The target is Arabidopsis thaliana probable plastid-lipid-associated protein 11, chloroplastic (PAP11): CSIFANPAQRAKRKLLELISEEDRGLRTQKDPKKRDEIVNAIESMTVIGRSSITTDDSLSATWRLLWTTEKEQLFIIEKAGLFGTTAGDVLQVIDVNKRILNNVITFPPDGVFFVRSDIDIASPQRVNFRFNSAVLRGKNWELPLPPFGKGWFENVYMDGEIRVAKDIRGDYLIVDRAPYNWTESFV

The starting binder is an antibody Fv: VH: QVQLQESGPGLVKPSQTLSLTCTVSGYTFTSYYIHWVRQAPGQGLEWMGSINPSGGSTSYNQKFKDRLTISKDTSKNQVVLTMTNMDPVDTATYYCARDSGYDFFYYGMDVWGHGTLVTVSS VL: DIVMTQTPLSLPVTPGEPASISCRASQSVSSYLAWYQQKPGQAPRLLIYDASNRATGIPPRFSGSGYGTDFTLTINNIESEDAAYYFCQQYDNWPYTFGEGTKVEIK

Computed backbone of the complex, before any changes:
């Protein structure tokens, strides 16, 4: 019976159900009605998460992409097959104490696109970041790429399982805690 | 020769729906976010919202959330602003503008359309 | 919403001299600030982003500085074509907001 589930659990379940078959956002790109439903569910999570601290030590994790509106990530995921591979897990690896954020797109078995960033906690829910290096790596080769740019994202909701964020451009990100730790030693 | 061009009606009656089109050329349509900004006569600039043309993701100034829709038509290289229930206070020049950002970054709006004046009057 | 307050609202200038425009945010916006120029009858033109970085094609006589709540646009060696309105814009928090503008006029 729903009277025993708290409002946060109901809102979280609804959000996760809405994104579950959206291919990390690729299907949503062509479906504005579905996107609006997901954004409305994100706003419910934002209200629930208001006033919480989402930038403490619990932000340090390997986060795995569930859904996004960010066009560059979705392009890379969609077009990986044209380059003879598929996109595996897409990750944000955050360590608040070391002030590091690494964006990782995996291309099994050996490929990775890896962007290292410095981060700075700007408020209880906001993280500033600046890219400082990027690498595209294959089985026996590595290509460093020039990094540039900075921005912010706001974690509008975070718990032991998921994090919901919005960024400076108005894009959304929904991630869960991966059941593994990713480190540069794999790269 | 990157170019943005707004088109639509110059006069709208109160309570009617405004539809403005921003047509882009000279670059890959899906590569840059498009913003809508308005400027009432003799006043400053007001950000209304933006769209990612690749996926159609939108962000809105909460002031307009209930009556503003930004959409795209990739086959025509167009972004469309639709705003319902127009009021004389909505009289303004409406601009579309290209965001020069990359990934999570915002580097300002580097290319603007010429603007189109919309007067809301009976 | 973050309120951006510009001073002065009107600035008469003489060609060849420097001019400065101030922009104050109602709360810290870190370095997330842009400056635009708008000539009469034209759309705005991006001058500065990230408080101090010149946009592509902007002459070096335009410079920006500041961090947090207080920002300055400086125009060295004013030219007659610099007569325009100048606006700051913060992008630290939604909605993005603009200052009221400063009208720069040639004396």
């Amino acid at each position: 019976c729903s009277i025993f589930a708290n409002p946060a659990q109901r809102a979280k379940r609804k959000l996760l159900e809405l994104i579950s078959e959206e291919d990390r956002g690729l299907r949503t790109q062509k479906d504005p009605k579905k996107r609006d439903e997901i954004v409305n569910a994100i706003e419910s999570m934002t209200v629930i998460g208001r006033s919480s601290i989402t930038t403490d030590d619990s932000l340090s994790a390997t986060w795995r992409l569930l859904w996004t509106t960010e066009k560059e990530q979705l392009f890379i995921i969609e077009k990986a097959g044209l380059f003879g591979t598929t996109a595996g897990d897409v990750l944000q690896v955050i360590d608040v104490n070391k002030r590091i954020l690494n964006n990782v797109i995996t291309f099994p078995p050996d490929g990775v696109f890896f962007v290292r960033s410095d981060i700075d906690i700007a408020s209880p829910q906001r993280v500033n970041f600046r890219f400082n290096s990027a690498v595209l790596r294959g089985k026996n080769w590595e290509l460093p790429l020039p990094p540039f740019g900075k921005g912010w994202f706001e974690n509008v909701y975070m718990d032991g399982e998921i994090r919901v964020a919005k960024d400076i451009r108005g894009d959304y990100l929904i991630v869960d805690r991966a059941p593994y730790n990713w480190t540069e030693s794999f790269v | 020769q990157v170019q943005l061009q707004e088109s639509g009606p110059g006069l709208v009656k109160p309570s009617q729906t405004l539809s403005l089109t921003c047509t882009v050329s000279g670059y890959t349509f899906t590569s840059y976010y498009i913003h809508w900004v308005r400027q009432a006569p003799g006043q400053g600039l007001e950000w209304m919202g933006s769209i990612n043309p690749s996926g159609g993701s939108t962000s809105y100034n909460q002031k307009f959330k209930d009556r503003l829709t930004i959409s795209k038509d990739t086959s025509k290289n167009q972004v469309v602003l639709t705003m319902t229930n127009m009021d004389p206070v909505d009289t303004a020049t409406y601009y579309c503008a290209r965001d020069s950002g990359y990934d999570f970054f915002y580097y300002g709006m580097d290319v603007w359309g010429h603007g189109t004046l919309v007067t809301v009057s009976s | 919403d973050i309120v951006m307050t510009q001073t002065p609202l009107s600035l008469p200038v003489t060609p060849g001299e420097p001019a400065s425009i101030s922009c104050r945010a109602s709360q810290s916006v870190s370095s997330y600030l842009a400056w635009y120029q708008q000539k009469p009858g034209q759309a705005p033109r991006l001058l500065i982003y990230d408080a101090s970085n010149r946009a592509t094609g902007i002459p070096p006589r335009f410079s920006g500085s500041g961090y947090g709540t207080d920002f300055t646009l400086t125009i060295n060696n004013i030219e007659s074509e610099d007569a325009a309105y100048y606006f700051c814009q913060q992008y630290d928090n939604w909605p993005y907001t603009f200052g009221e503008g400063t009208k720069v006029e040639i004396k």

The site on PAP11 spans helices, strands and loops. It mixes nonpolar side chains, such as Trp67, Phe113, Phe131, Trp152 and Ile168, with charged ones, such as Glu72, Arg126, Lys150 and Lys166. Antibody residues are always marked VH or VL and numbered sequentially along each chain; unmarked residues belong to PAP11. The structures and binding outcomes are all predictions, with no measurements behind them.

## VH position 104

The starting antibody, our first parent sequence, has no reliable pose from which to read contacts. What does VH F104I, exchanging a ring for a branched side chain in CDR-H3, do?

The calculation rates it just as poorly and still cannot place the antibody. The parent stays.

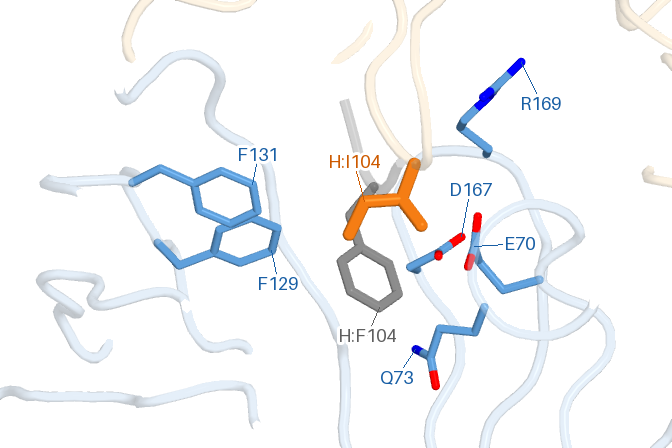
VH F104I is shown near Phe129, Phe131 and Asp167, with the old side chain gray, the new one orange and target residues blue. These views use one predicted model apiece and draw its polar contacts as dashes; the discussion ignores those that don't recur across predictions.

## VH positions 103 and 104

What if VH D103K reverses a charge in that loop while VH F104L puts leucine beside it?

Predicted binding is no better, and the pose remains uncertain. Neither substitution is kept.

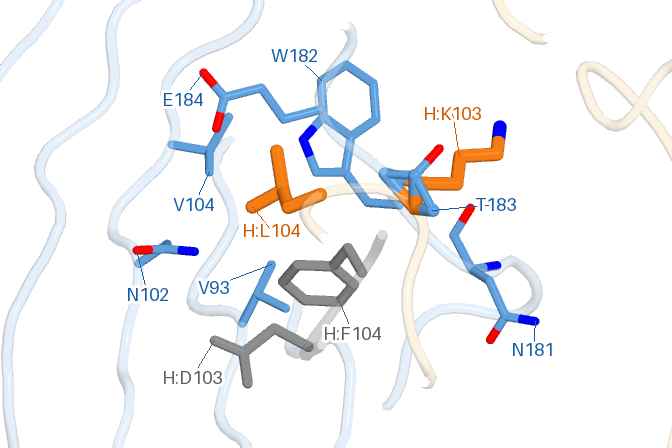
VH D103K and F104L appear with Val93, Val104 and Trp182, the old binder overlaid on the new pose.

## VH positions 57 and 104

Does VH F104L behave differently alongside VH S57D, which adds an acid to CDR-H2?

This design fares as poorly as the parent in the calculation and is dropped, leaving no trustworthy contacts to interpret.

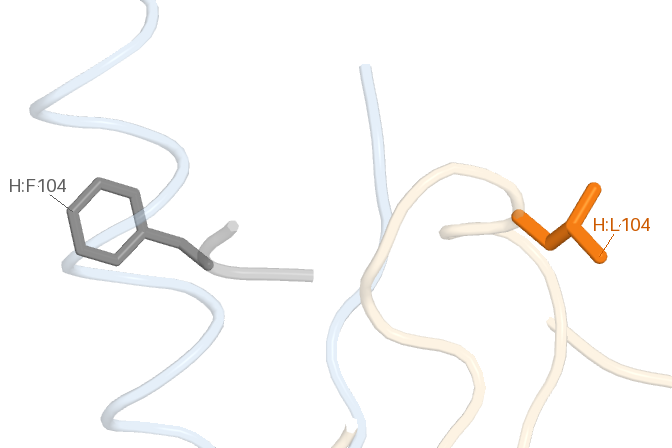
VH F104L is shown with the old binder overlaid on the new pose.

## VH position 103

How about VH D103R alone, replacing a short acid with a long base?

Again the prediction is unchanged, with no dependable pose, so the parent remains. Positive charge here does not appear sufficient.

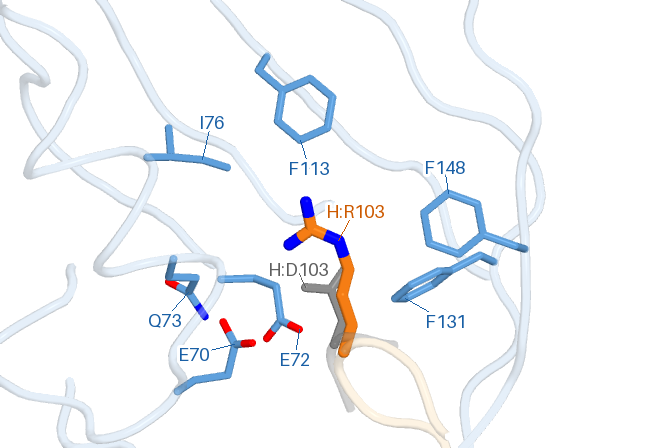
VH D103R is drawn with Glu70, Glu72, Ile76 and Phe113.

## VH positions 57, 103 and 104

Suppose VH S57Y and VH D103W replace two small polar residues with aromatics, accompanied by VH F104L. What would you expect?

The combination is predicted to strengthen binding greatly and becomes the parent sequence. VH Tyr57 lies against Arg35, Val39, Trp67 and Thr69. VH Trp103 nestles among Glu70, Glu72, Gln73, Ile76, Phe113 and Phe148, its backbone hydrogen-bonding to Glu72 and Arg169. VH Leu104 meets Phe129 and Asp167.

The larger side chains plausibly anchor the antibody by covering two partly nonpolar patches. The leucine also appears in two unimproved designs, so it seems insufficient alone, but no single substitution can be credited.

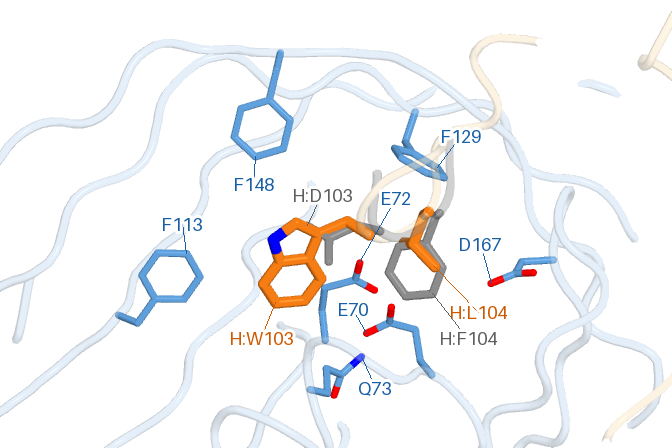
VH D103W and F104L are shown with Glu72, Phe113, Phe129, Phe148 and Asp167.

## Tyrosine at VH 103

VH Trp103 touches Ile76, Phe113 and Phe148 as well as polar neighbors. How does the smaller ring of VH W103Y compare?

It is probably disfavored by the calculation, and tryptophan stays. The tyrosine keeps both backbone hydrogen bonds and reaches Phe131, but leaves those three nonpolar residues. VH Leu104 also loses Asp167, while VH Ser54 gains Lys71. A ring tipped with a hydroxyl may suit this greasy patch less well.

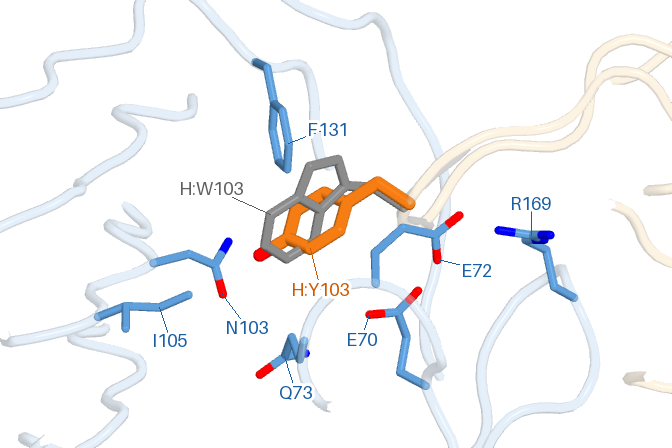
VH W103Y is drawn with Glu70, Glu72, Gln73, Phe131 and Arg169.

## VH position 59

VH Ser59, in CDR-H2, only grazes Gly170. What comes of extending it to an amide with VH S59N?

The substitution is predicted to be tolerated, without benefit, and is not retained. VH Asn59 brushes Lys166 and Gly170, perhaps too lightly to matter. Elsewhere VL gains some packing, while VH Phe105 loses a backbone hydrogen bond to Arg169.

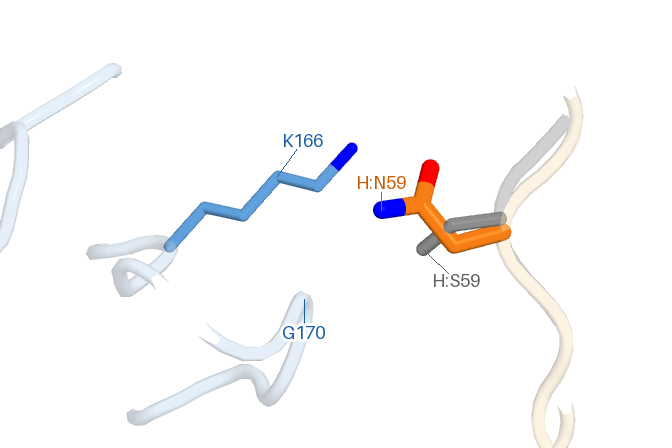
VH S59N appears beside Lys166 and Gly170.

## VH 102 with VL 30 and 92

VH Tyr102 rests on Glu72 and Phe148. VL Ser30, in CDR-L1, has no steady partner. VL Asp92, in CDR-L3, forms a salt bridge with Arg126 and backbone hydrogen bonds to Arg126 and Trp152. What follows from VH Y102D, VL S30D and VL D92N together?

They are predicted to be advantageous, and all three enter the parent sequence. VL Asp30 hydrogen-bonds to Asn128, and VL Asn92 holds Arg126 through backbone and side-chain hydrogen bonds. The backbone bond to Trp152 now comes from VL Tyr91, and VH Tyr106 meets Ile168. VH Asp102 only skims Glu72 and Arg169, and VH Phe105 loses its bond to Arg169.

The rearranged hydrogen bonds may outweigh the lost salt bridge and ring packing, though the three contributions cannot be separated.

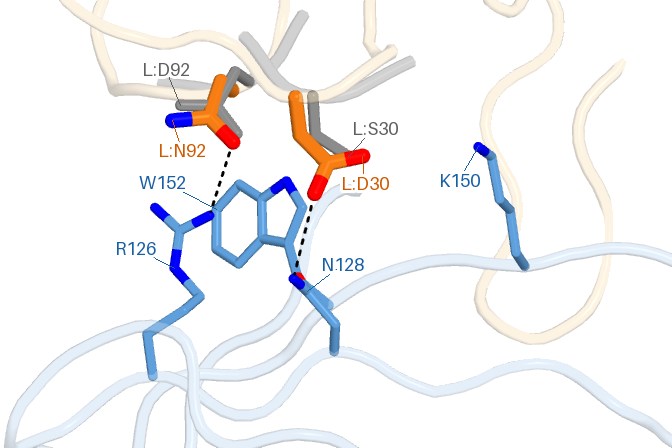
VL S30D and D92N are shown with Arg126, Asn128, Lys150 and Trp152.

## Aspartate at VL 32

VL Tyr32, in CDR-L1, hydrogen-bonds to Asn128 and the Gly151 backbone and lies against Gly151, Trp152 and Ile168. With Lys150 nearby, how does VL Y32D fare?

It is predicted to be severely damaging and is discarded. The antibody no longer has a reliable pose. A short carboxylate presumably cannot cover the surface the ring covers, and it is costly to bury.

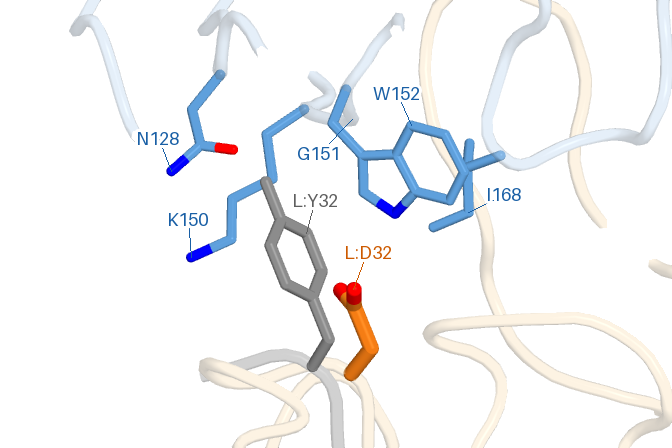
VL Y32D is drawn with Asn128, Lys150, Gly151, Trp152 and Ile168.

## Tryptophan at VL 32

Take the same tyrosine, with its hydrogen bonds and packing. What happens with VL Y32W?

This substitution is predicted to be tolerated, and the parent is unchanged. VL Trp32 gives up both hydrogen bonds but keeps the packing and adds Lys150. Several VH contacts shift too, including lost packing on Phe129. Taken with the aspartate result, this suggests that a broad ring matters more here than the hydroxyl.

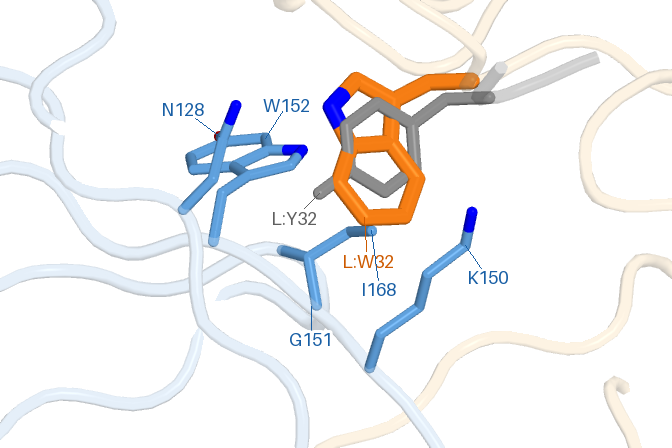
VL Y32W appears with Asn128, Lys150, Gly151, Trp152 and Ile168.

## VH position 31

VH Ser31, in CDR-H1, hydrogen-bonds to Lys71 through its backbone. Does the negative charge of VH S31D make a difference?

The calculation shows no clear preference, so serine stays. VH Asp31 makes the same backbone bond and no salt bridge, which may explain why the side chain matters little.

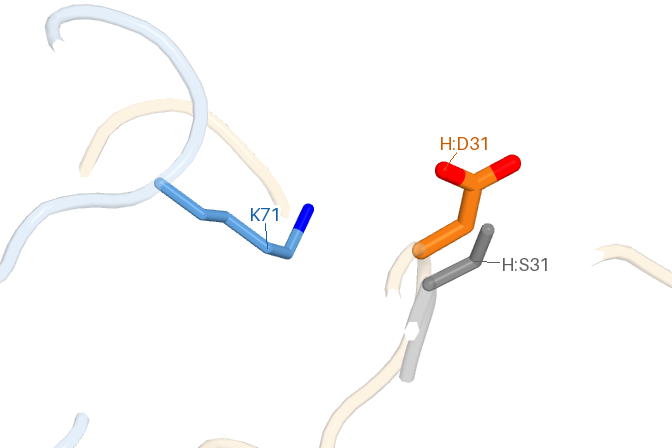
VH S31D is shown beside Lys71.

## VH 31 and 59 with VL 32

In the parent, VH Ser31 bonds to Lys71, VH Ser59 lightly touches Lys166, Arg169 and Gly170, and VL Tyr32 engages Asn128, Gly151, Trp152 and Ile168. What do VH S31D, VH S59N and VL Y32W do in combination?

The design is favored by the calculation and becomes the parent sequence. VH Asn59 now hydrogen-bonds to Lys166, VH Asp31 keeps its backbone bond, and VL Trp32 covers Lys150, Gly151, Trp152 and Ile168. VH Ser54 loses a backbone bond to Gln29.

Each substitution is about neutral alone, although VH S59N is judged singly only on an earlier parent. Small gains may be adding up, but the contacts do not settle the cause.

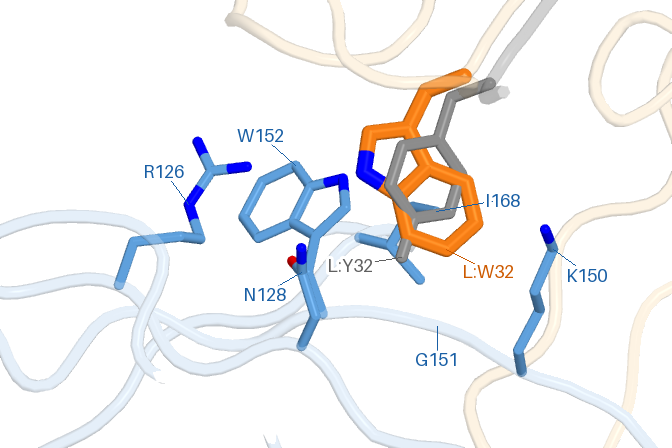
VL Y32W is drawn with Arg126, Asn128, Lys150, Trp152 and Ile168.

## VH position 30

VH Thr30, in CDR-H1, makes only glancing contact with Lys71. What does VH T30D bring?

Predicted binding is about the same, and threonine is retained. VH Asp30 scarcely reaches Lys71 either, so it is probably too peripheral to form a useful charge pair.

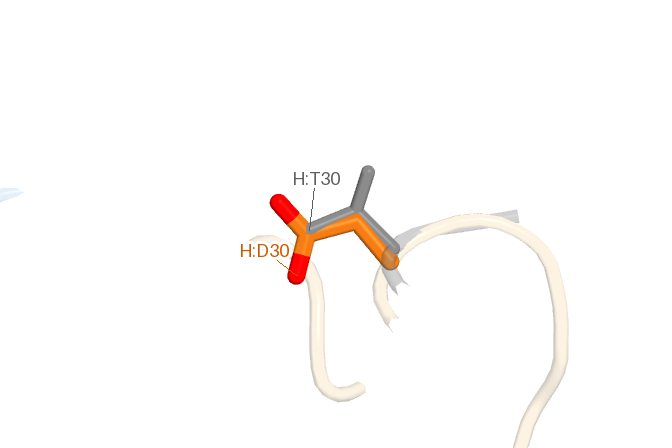
VH T30D is shown in close-up.

## Methionine at VH 103

VH Trp103 now sits against Glu72, Ile76, Phe113 and Phe131, with a backbone hydrogen bond to Glu72. What if VH W103M exchanges its rings for a flexible chain?

Methionine is predicted to be tolerated, though without a gain, so tryptophan stays. VH Met103 keeps only the Glu72 contacts, and the lost packing makes this result hard to explain. New contacts may compensate: VH Asp102 meets Phe148, VH Ser54 bonds to Gln29, and VH Tyr107 bonds to the Gly149 backbone. Since tyrosine probably does worse on an earlier parent, nonpolar character may count for more here than aromaticity.

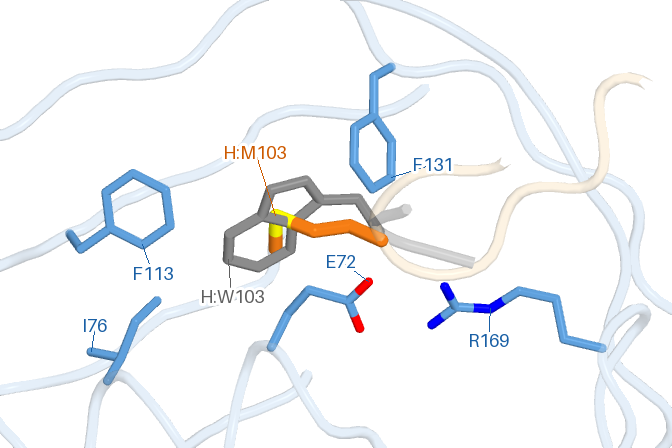
VH W103M appears with Glu72, Ile76, Phe113, Phe131 and Arg169.

## What PAP11 asks of a binder

The best design is the one that adds VH S31D, VH S59N and VL Y32W together: VH: QVQLQESGPGLVKPSQTLSLTCTVSGYTFTDYYIHWVRQAPGQGLEWMGSINPSGGYTNYNQKFKDRLTISKDTSKNQVVLTMTNMDPVDTATYYCARDSGDWLFYYGMDVWGHGTLVTVSS VL: DIVMTQTPLSLPVTPGEPASISCRASQSVDSWLAWYQQKPGQAPRLLIYDASNRATGIPPRFSGSGYGTDFTLTINNIESEDAAYYFCQQYNNWPYTFGEGTKVEIK

It also carries VH S57Y, Y102D, D103W and F104L, and VL S30D and D92N. Its interface is confidently modelled, and its predicted binding is far better than that of the starting antibody.

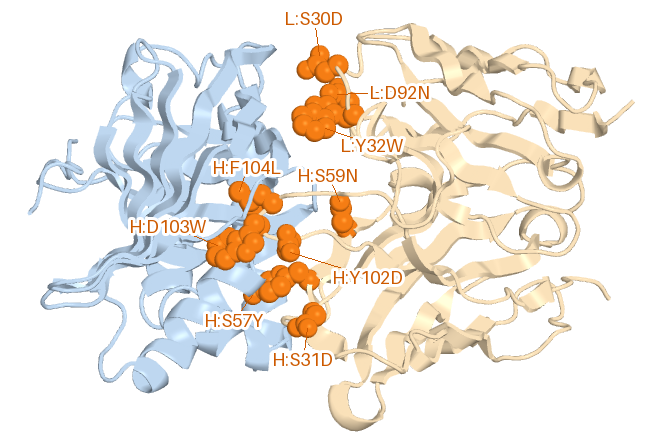
The whole final complex shows PAP11 in pale blue and the antibody in pale orange, with side chains that differ from the start as orange spheres.

The predictions favor large, mostly nonpolar side chains on three patches. VH Tyr57 covers Val39 and Trp67. VH Trp103, for which methionine can stand in, joins VH Leu104 and VH Phe105 on the target's cluster of phenylalanines. Tyrosine or tryptophan at VL 32 covers Gly151, Trp152 and Ile168.

Around these patches, the favored designs place hydrogen-bonding partners: VL Asp30 for Asn128, VL Asn92 for Arg126 and VH Asn59 for Lys166, each favored only as part of a combination. The predictions argue strongly against aspartate at VL 32 and tentatively against tyrosine at VH 103. They offer no support for a charged residue at VH 103, and no reward for a lone acid added near Lys71.